The target is the abasic site processing protein of Synechococcales.

Target sequence: MCGRYALATPLSQLPATLLESMDQEHRNRYAPRDLILPGEPLLVYRSDQSDPEASLMLWGLIPVWQKDPSQGPRPFNARSETVADKPSFRSSWRHRRCLIPASCFFEKGRAIRRIDRQPFWLAGLWERWLGSDGSEVDSCTVLTTSPNQLVKPLHHRMPVLIPQGLEEAWMSALDGQQLRALEPLLSPWDPSGWEVVSSKDDGQLSLLSALQS

Starting nanobody, numbered sequentially along the chain: EVQLVESGGGVVQPGRSLRLSCAASGFTFKEYSMHWVRQAPGKGLEWIGNIRVKGTTAYNPSLKSLVTISRDDSTNTLYLQMNSLRAEDTAIYYCARLDFYEGKDDDGYFTFSWGKGTLVTVSS

Predicted complex (target, then binder):
């Protein structure tokens, strides 16, 4: 499972489209984060029937049918190979794709990042859960794919990445032909220009693995 | 069985500080990251922050300067220090342990293990 990443990027170095979409409140609250885990809020770039904008969402998607989200399972990964067909994900695949900025992700105590240290986009799906009391909770999950040659020694899955320049195509696809055109983006990405380095938080990875029941 | 018992809630005046405790039993406390979550009247759950096994913390950005999370592994106790309390901090406060799973059809999901909560009321 892909459950650890960082957004250690200073505000001024975030992707320009994301930075320009942030209002003053988002900019004032932004701080780099060395480690982001499932259940935490994360910064998301997404469209909600308008131009794409920054939003904070909980990592761990809440299905729309959930009566009490504190009691049910919350997926923080979705397999790209089956996402279009699974009840928890298929509506979000068709209508609510998003982009999650990251500076690296972690597997087995290693950080995986671009050699040029630029941020990149994790591919996500999001959902708005509406409670019977009128409450709203926005939540998301990270798409995963088979590992490339760089990640394979560390884990049997890796996050799906969306290349810079493809943000609009990723978020705006609506009909069947447009969605099929996204499918090559779900394949394992080319690791040229990427590196694996040691991470200070490698003990956290071991603990998460040990805590699986 | 996992047991999490929150305490330290009550009525406090705005601007004051309050320290909440969570007594943990039924698992090896020092091996888990622990979380604080709250629910204000008529609102959804709001994540406050966590403390990880190695002692690092993360906080909700809107609360970062107002809260501190600590743990004492020798007494199996999680703490939440809240400062400069405001009326909007009125909520039930829960400590939680996230349990992680991997299913055949899912790459990963979590569920909560959490207590019954402790009520904090900030009177105007």
């Amino acid at each position: 499972m892909c459950g650890r990443y960082a957004l250690a990027t200073p505000l001024s170095q975030l992707p320009a489209t994301l930075l320009e979409s942030m209002d003053q409140e988002h900019r004032n609250r932004y701080a780099p984060r060395d480690l982001i885990l499932p259940g935490e809020p994360l910064l998301v770039y997404r469209s909600d029937q308008s131009d794409p904008e920054a939003s904070l969402m909980l990592w761990g998607l809440i299905p729309v049918w959930q009566k009490d989200p504190s009691q049910g399972p919350r997926p923080f990964n979705a397999r790209s190979e089956t996402v279009a067909d699974k009840p928890s994900f298929r509506s979000s695949w068709r209508h609510r794709r998003c982009l999650i900025p990251a500076s690296c992700f972690f597997e087995k105590g290693r950080a995986i990042r671009r050699i040029d240290r630029q941020p990149f986009w994790l591919a996500g799906l999001w959902e708005r859960w509406l409670g019977s009391d009128g409450s709203e909770v926005d939540s998301c999950t990270v798409l995963t794919t088979s590992p490339n040659q760089l990640v394979k020694p560390l884990h049997h899955r890796m996050p799906v990445l969306i290349p810079q320049g493809l943000e609009e195509a990723w978020m705006s696809a609506l009909d069947g032909q447009q969605l099929r055109a996204l499918e090559p983006l779900l394949s394992p990405w080319d690791p040229s220009g990427w590196e694996v380095v040691s991470s200070k938080d490698d003990g956290q990875l071991s603990l998460l693995s040990a805590l699986q029941s | 069985e996992v047991q999490l018992v929150e305490s330290g809630g009550g009525v406090v005046q705005p601007g004051r500080s309050l320290r909440l405790s969570c007594a943990a039993s039924g698992f090896t406390f020092k091996e888990y990251s622990m979380h604080w979550v709250r629910q204000a009247p008529g609102k959804g759950l709001e994540w406050i922050g966590n403390i990880r096994v190695k002692g690092t913390t993360a906080y909700n950005p809107s609360l970062k300067s107002l809260v501190t999370i600590s743990r004492d592994d020798s007494t199996n106790t999680l703490y939440l220090q809240m400062n400069s309390l405001r009326a909007e901090d009125t909520a039930i406060y829960y400590c939680a342990r996230l349990d992680f799973y991997e299913g055949k059809d899912d790459d990963g999901y979590f569920t909560f293990s959490w207590g019954k909560g402790t009520l904090v009321t900030v009177s105007s």

All structures and binding outcomes described here are computed by a model, and none is measured.

Problem: The binder takes histidine in place of Asn50 and Lys54, and glutamine in place of Phe110. Asn50 hydrogen-bonds to target Glu40, Lys54 touches target Gly203, and Phe110 sits among target Pro38, Gly39, Gly60 and Arg74. What happens?

Solution: Predicted affinity is far lower, with no reliable binding arrangement, so the starting design remains the incumbent. A polar side chain may suit the Phe110 site poorly, but the changes cannot be separated.

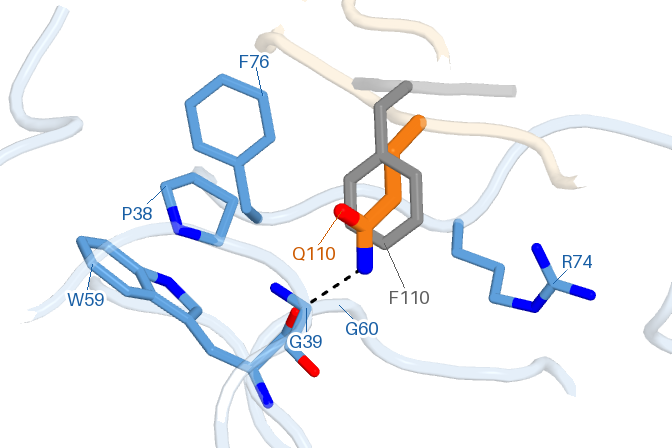
Glutamine (orange) in place of Phe110 (gray), with target residues including Pro38 and Arg74 in blue. These views use one predicted model apiece and draw its polar contacts as dashes; the text counts only contacts that most of the models share.

Problem: In CDR3, the backbone of Gly108 hydrogen-bonds with that of target Phe76 and Asn77. How does threonine in place of Gly108 fare?

Solution: It comes out behind in the prediction. Threonine keeps those bonds, adds another to Asn77 and touches target Met1 and Phe76, so the contacts do not explain the loss.

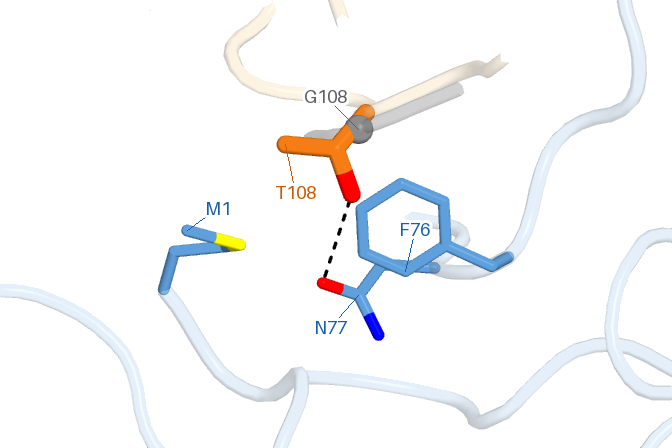
Threonine in place of Gly108, beside target Met1, Phe76 and Asn77.

Problem: Arg52 in CDR2 forms a salt bridge with target Glu40, lies against Leu35 and Leu37, and hydrogen-bonds to the Leu35 backbone. What does phenylalanine in place of Arg52 do?

Solution: This change is predicted to destabilize the complex greatly, leaving no dependable pose. The likely reason is that phenylalanine supplies neither the charge nor the hydrogen-bond donors of arginine.

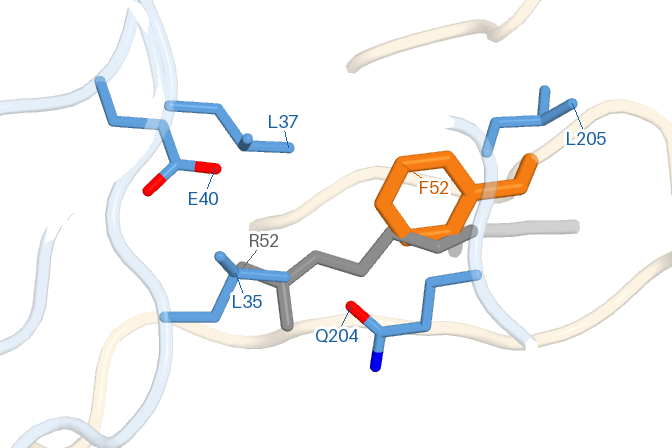
Phenylalanine in place of Arg52, near target Leu35, Leu37 and Glu40.

Problem: This step puts tyrosine in place of both Arg52 and Phe100, and lysine in place of Tyr101. Arg52 pairs with target Glu40, Phe100 rests on target Pro38 and Phe76, and Tyr101 grazes target Met1. What follows?

Solution: Predicted affinity is lower. Tyr52 hydrogen-bonds to Glu40 and meets several target leucines, while Tyr100 and Lys101 keep the old contacts. The missing salt bridge may account for the decline.

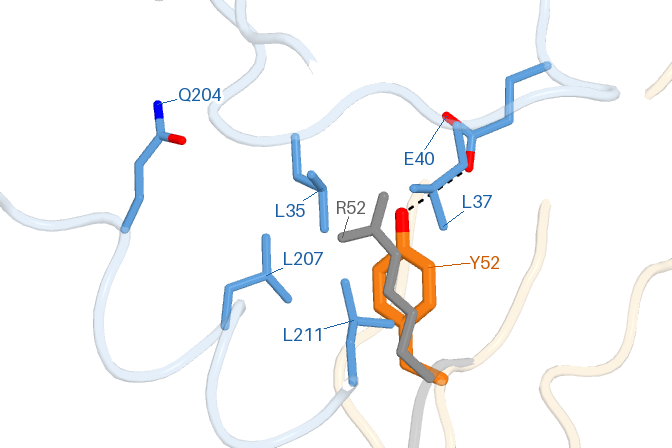
Tyrosine in place of Arg52, with target Leu35, Leu37, Glu40, Leu207 and Leu211.

Problem: Consider leucine in place of both Asn50 and Phe110, with threonine in place of Asp106. Asn50 bonds to target Glu40, Phe110 covers target Pro38, and Asp106 skims target Phe89. How does the design compare?

Solution: It falls far behind in the prediction and has no convincing placement. Leucine's side chain cannot hydrogen-bond to Glu40, which is one possible cause.

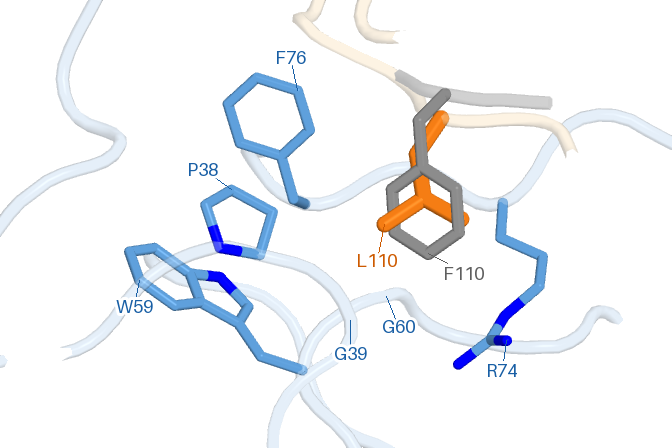
Leucine in place of Phe110, near target Pro38, Gly60 and Arg74.

Problem: The changes are asparagine in place of Arg52, threonine in place of Tyr101 and isoleucine in place of Tyr109. On the target, the old residues respectively pair with Glu40, graze Met1 and lie on Pro73 and Pro75. What is the effect?

Solution: Predicted affinity is much lower, and the pose is uncertain. Asparagine may be too short for Glu40, and isoleucine lacks the aromatic face that often suits prolines.

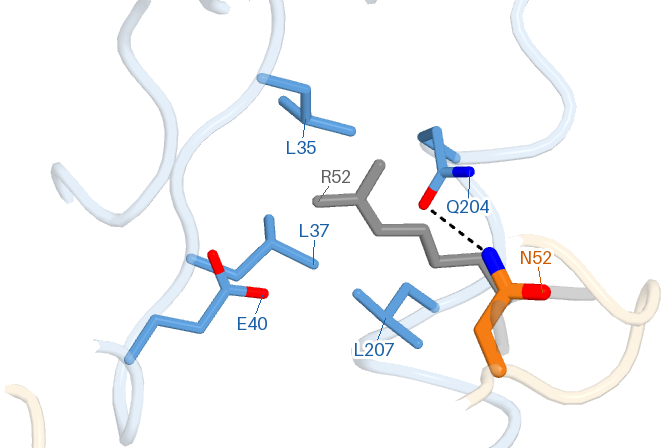
Asparagine in place of Arg52, near target Leu35, Leu37 and Glu40.

Problem: Next come tyrosine in place of Arg52, asparagine in place of Gly108 and aspartate in place of Phe110. The old residues engage target Glu40, the Phe76 and Asn77 backbone, and the Pro38 patch, respectively. What results?

Solution: The step is predicted to destabilize the complex severely, and no trustworthy pose emerges. Burying aspartate's charge plausibly compounds the loss of arginine.

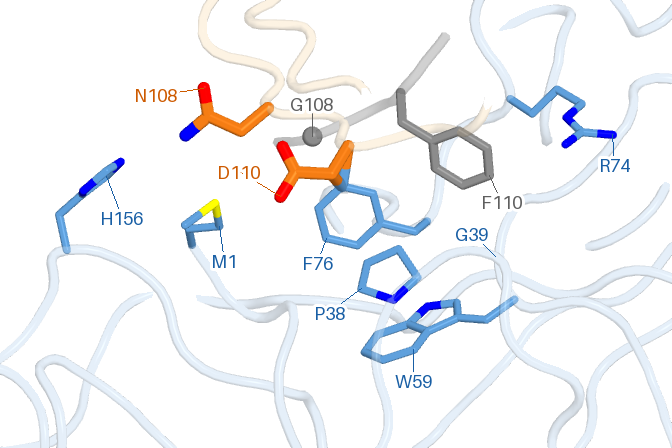
Aspartate in place of Phe110 and asparagine in place of Gly108, near target Pro38, Arg74 and Phe76.

Problem: CDR3 receives histidine in place of Phe100, tryptophan in place of Phe110 and serine in place of Phe112. Phe100 and Phe110 both touch target Pro38, and Phe112 touches target Ser70. Where does this land?

Solution: Predicted affinity is about the same, and the incumbent stays. His100, Trp110 and Ser112 hydrogen-bond to the target backbone at Pro38, Trp59 and Ser70, respectively. These gains may merely offset losses, such as position 100's contact with target Phe76.

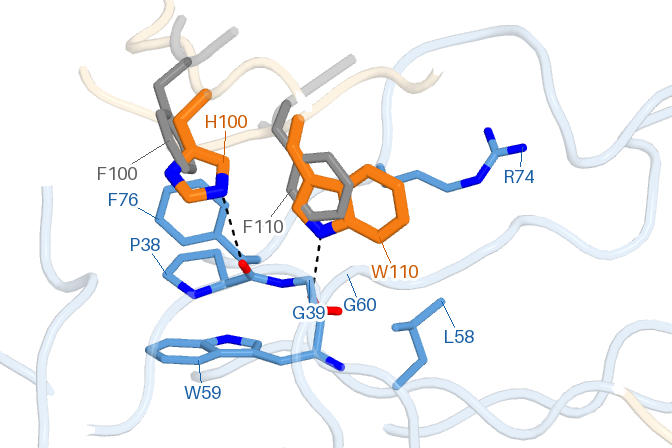
Tryptophan in place of Phe110 and histidine in place of Phe100, with target Pro38, Leu58 and Trp59.

Problem: Binder Phe100 and Phe110 rest on target Pro38, while Tyr101 hardly reaches target Met1. What about serine in place of both phenylalanines, with leucine in place of Tyr101?

Solution: The prediction puts this design far behind, without a settled pose. Small polar serines probably leave the nonpolar patch uncovered.

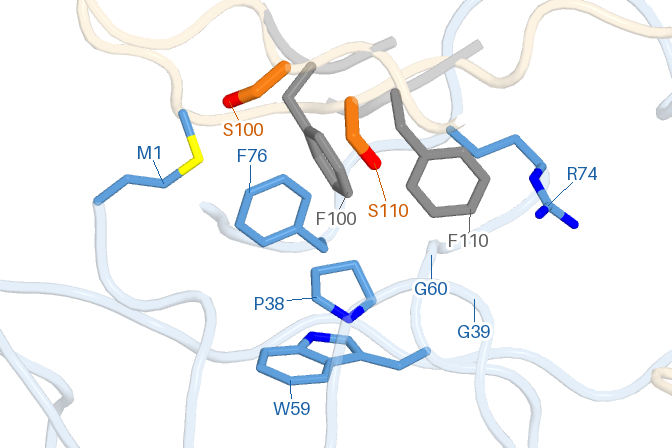
Serine in place of Phe100 and Phe110, near target Pro38, Arg74 and Phe76.

Problem: Glu102 in CDR3 hydrogen-bonds to target His156. What does leucine in place of Glu102 do?

Solution: Predicted affinity is far higher, and this design becomes the incumbent. Leu102 nestles against target Met1, Leu207 and Leu208, and binder Ser33 gains hydrogen bonding to target Gln212. Burying these hydrophobic side chains probably outweighs the lost polar bond.

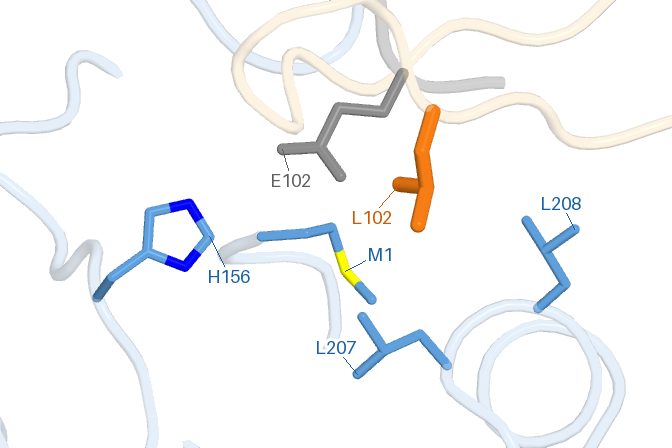
Leucine in place of Glu102, with target Met1, His156, Leu207 and Leu208.

Problem: This step puts aspartate in place of Glu31, and proline in place of both Val53 and Gly108. Glu31 in CDR1 brushes target Gln212, Val53 in CDR2 shares backbone hydrogen bonding with it, and Gly108 bonds to target Phe76 and Asn77. What happens?

Solution: The design comes out behind in the prediction. Asp31 grazes target Leu207, Pro53 touches target Leu205 and Ser206, and Pro108 meets target Met1, Phe76 and Asn77. Proline has no backbone NH, and the lost bonds to Gln212 and Asn77 may matter.

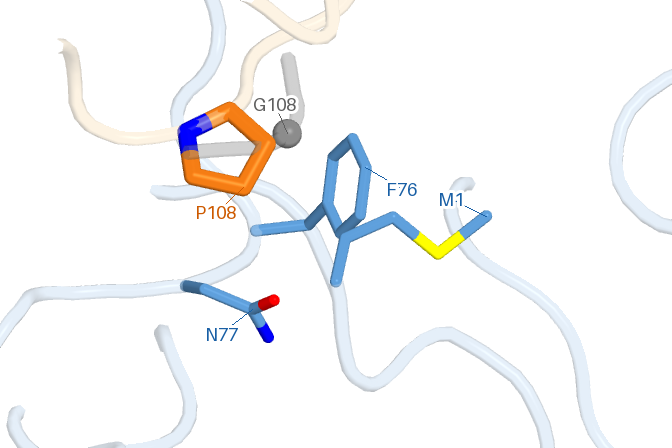
Proline in place of Gly108, beside target Met1, Phe76 and Asn77.

Problem: Now proline in place of Gly108 accompanies valine in place of Ala58 and glutamine in place of Leu98. Gly108 bonds as before, Ala58 barely reaches target Arg33 and Glu40, and the Leu98 backbone bonds to target Gln212. How does this combination fare?

Solution: It is predicted to stabilize the complex and is carried forward. Val58 presses on Glu40, Gln98 hydrogen-bonds to the target Pro38 backbone, and Pro108 sits as in the previous step. Since both steps share Pro108, its companions probably make the difference.

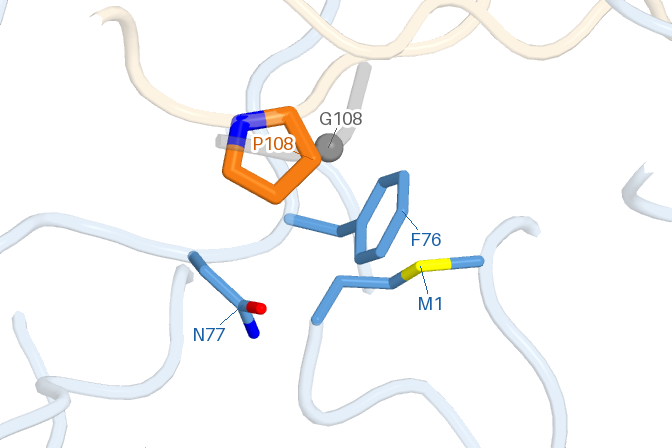
Proline in place of Gly108, with target Met1, Phe76 and Asn77.

Problem: The binder takes glycine in place of Arg52, proline in place of Tyr101 and methionine in place of Pro108. Arg52 pairs with target Glu40, Tyr101 has no steady partner, and Pro108 lies against target Met1, Phe76 and Asn77. What follows?

Solution: Predicted affinity is far lower, with no credible pose. Removing the arginine side chain is a likely contributor, though CDR3 may also be distorted.

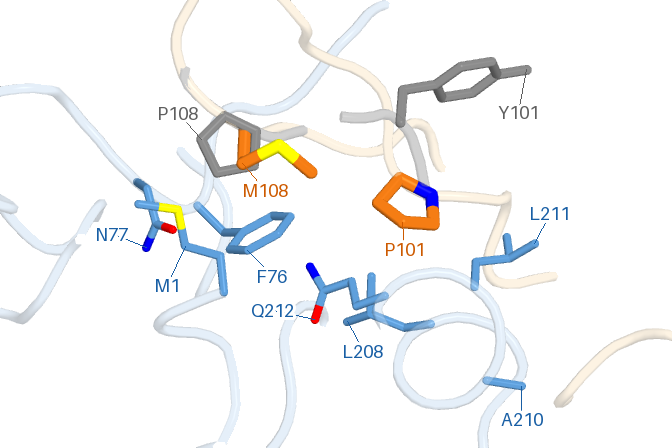
Methionine in place of Pro108 and proline in place of Tyr101, near target Met1, Phe76 and Leu211.

Problem: Consider glycine in place of Asp105, glutamate in place of Asp106 and isoleucine in place of Phe110. Both aspartates skim target Arg79, and Phe110 contacts target Pro38, Gly39, Gly60 and Arg74. What is the effect?

Solution: The design comes out ahead in the prediction and becomes the incumbent. Ile110 keeps Pro38 and the backbone bond with Arg74, trading the glycines for target Phe76, while Gly105 and Glu106 make no lasting contact. Binder Glu31 and Ser33 gain bonds to target Gln212. A snugger fit or a more flexible loop could explain the gain.

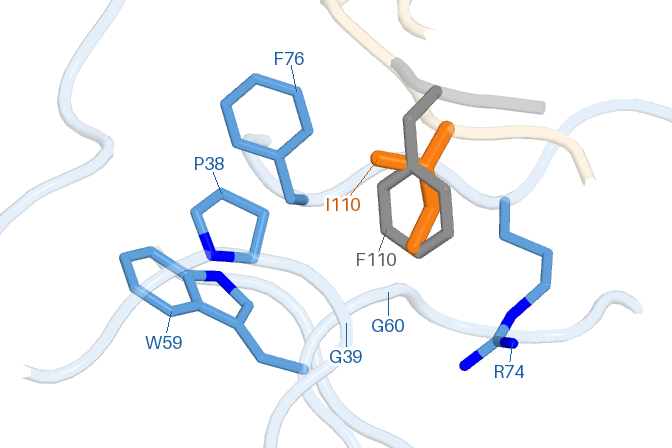
Isoleucine in place of Phe110, with target Pro38, Arg74 and Phe76.

Problem: The changes are tyrosine in place of His35, lysine in place of Val58 and isoleucine in place of Tyr109. His35 touches target Gly39, Val58 meets target Glu40 and Pro41, and Tyr109 lies along target Pro73 to Pro75. What results?

Solution: They are predicted to destabilize the complex greatly, leaving its geometry unresolved. Crowding at positions 35 and 58, or loss of the Tyr109 ring, may be responsible.

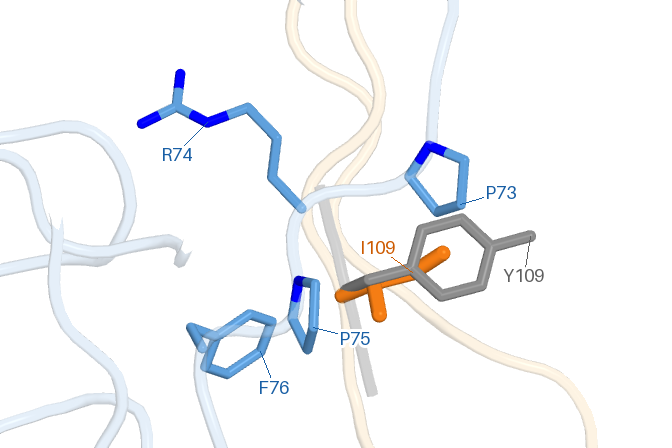
Isoleucine in place of Tyr109, near target Pro73, Arg74 and Pro75.

Problem: This step puts glutamine in place of Arg52, alanine in place of Lys54 and threonine in place of Val58. Arg52 and Val58 both engage target Glu40, and Lys54 touches target Ser213. How does it compare?

Solution: Predicted affinity is far lower. Gln52 hydrogen-bonds to Glu40 but loses the salt bridge and target Leu35, Thr58 keeps only target Pro41, and Ala54 grazes target Gln204. Binder Glu31 and Ser33 also release target Gln212. Neutral hydrogen bonding seems a poor substitute for arginine's charge.

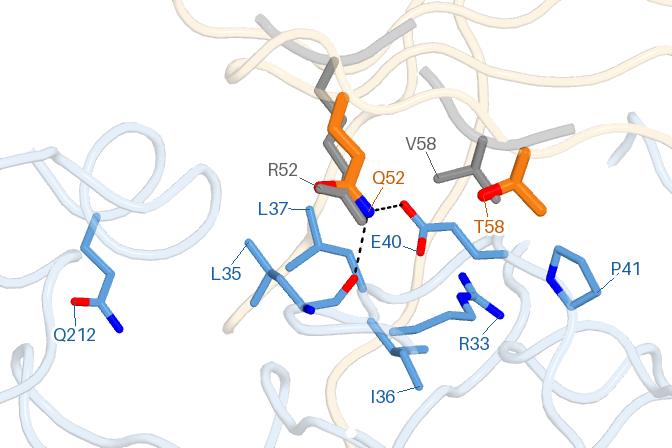
Glutamine in place of Arg52 and threonine in place of Val58, with target Leu37, Glu40 and Pro41.

The best design overall, far ahead of the start in the prediction, carries Val58, Gln98, Leu102, Gly105, Glu106, Pro108 and Ile110.

Final sequence: EVQLVESGGGVVQPGRSLRLSCAASGFTFKEYSMHWVRQAPGKGLEWIGNIRVKGTTVYNPSLKSLVTISRDDSTNTLYLQMNSLRAEDTAIYYCARQDFYLGKGEDPYITFSWGKGTLVTVSS

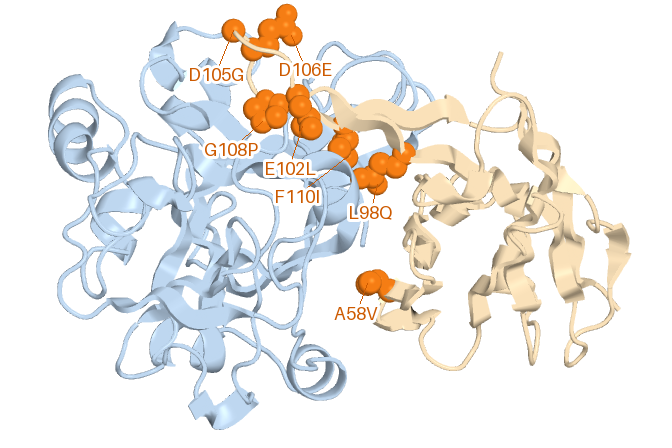
The final complex, with the target pale blue, the binder pale orange and the changed side chains as orange spheres.

The predictions favor arginine at binder position 52, facing target Glu40 with Asn50 and Val58 alongside. They also favor hydrophobic leucine at 102, which finally lies against target Phe76, Leu207 and Leu211. Single changes support both Arg52 and Leu102.

On the less direct evidence of combined changes, they favor sizeable nonpolar side chains at binder positions 100 and 110 over target Pro38 and Phe76, an aromatic ring at 109 along target Pro73 to Pro75, and backbone pairing of CDR3 with target Arg74 and Phe76. They argue against replacing Arg52, putting threonine at 108, or putting serine, glutamine or aspartate at 110.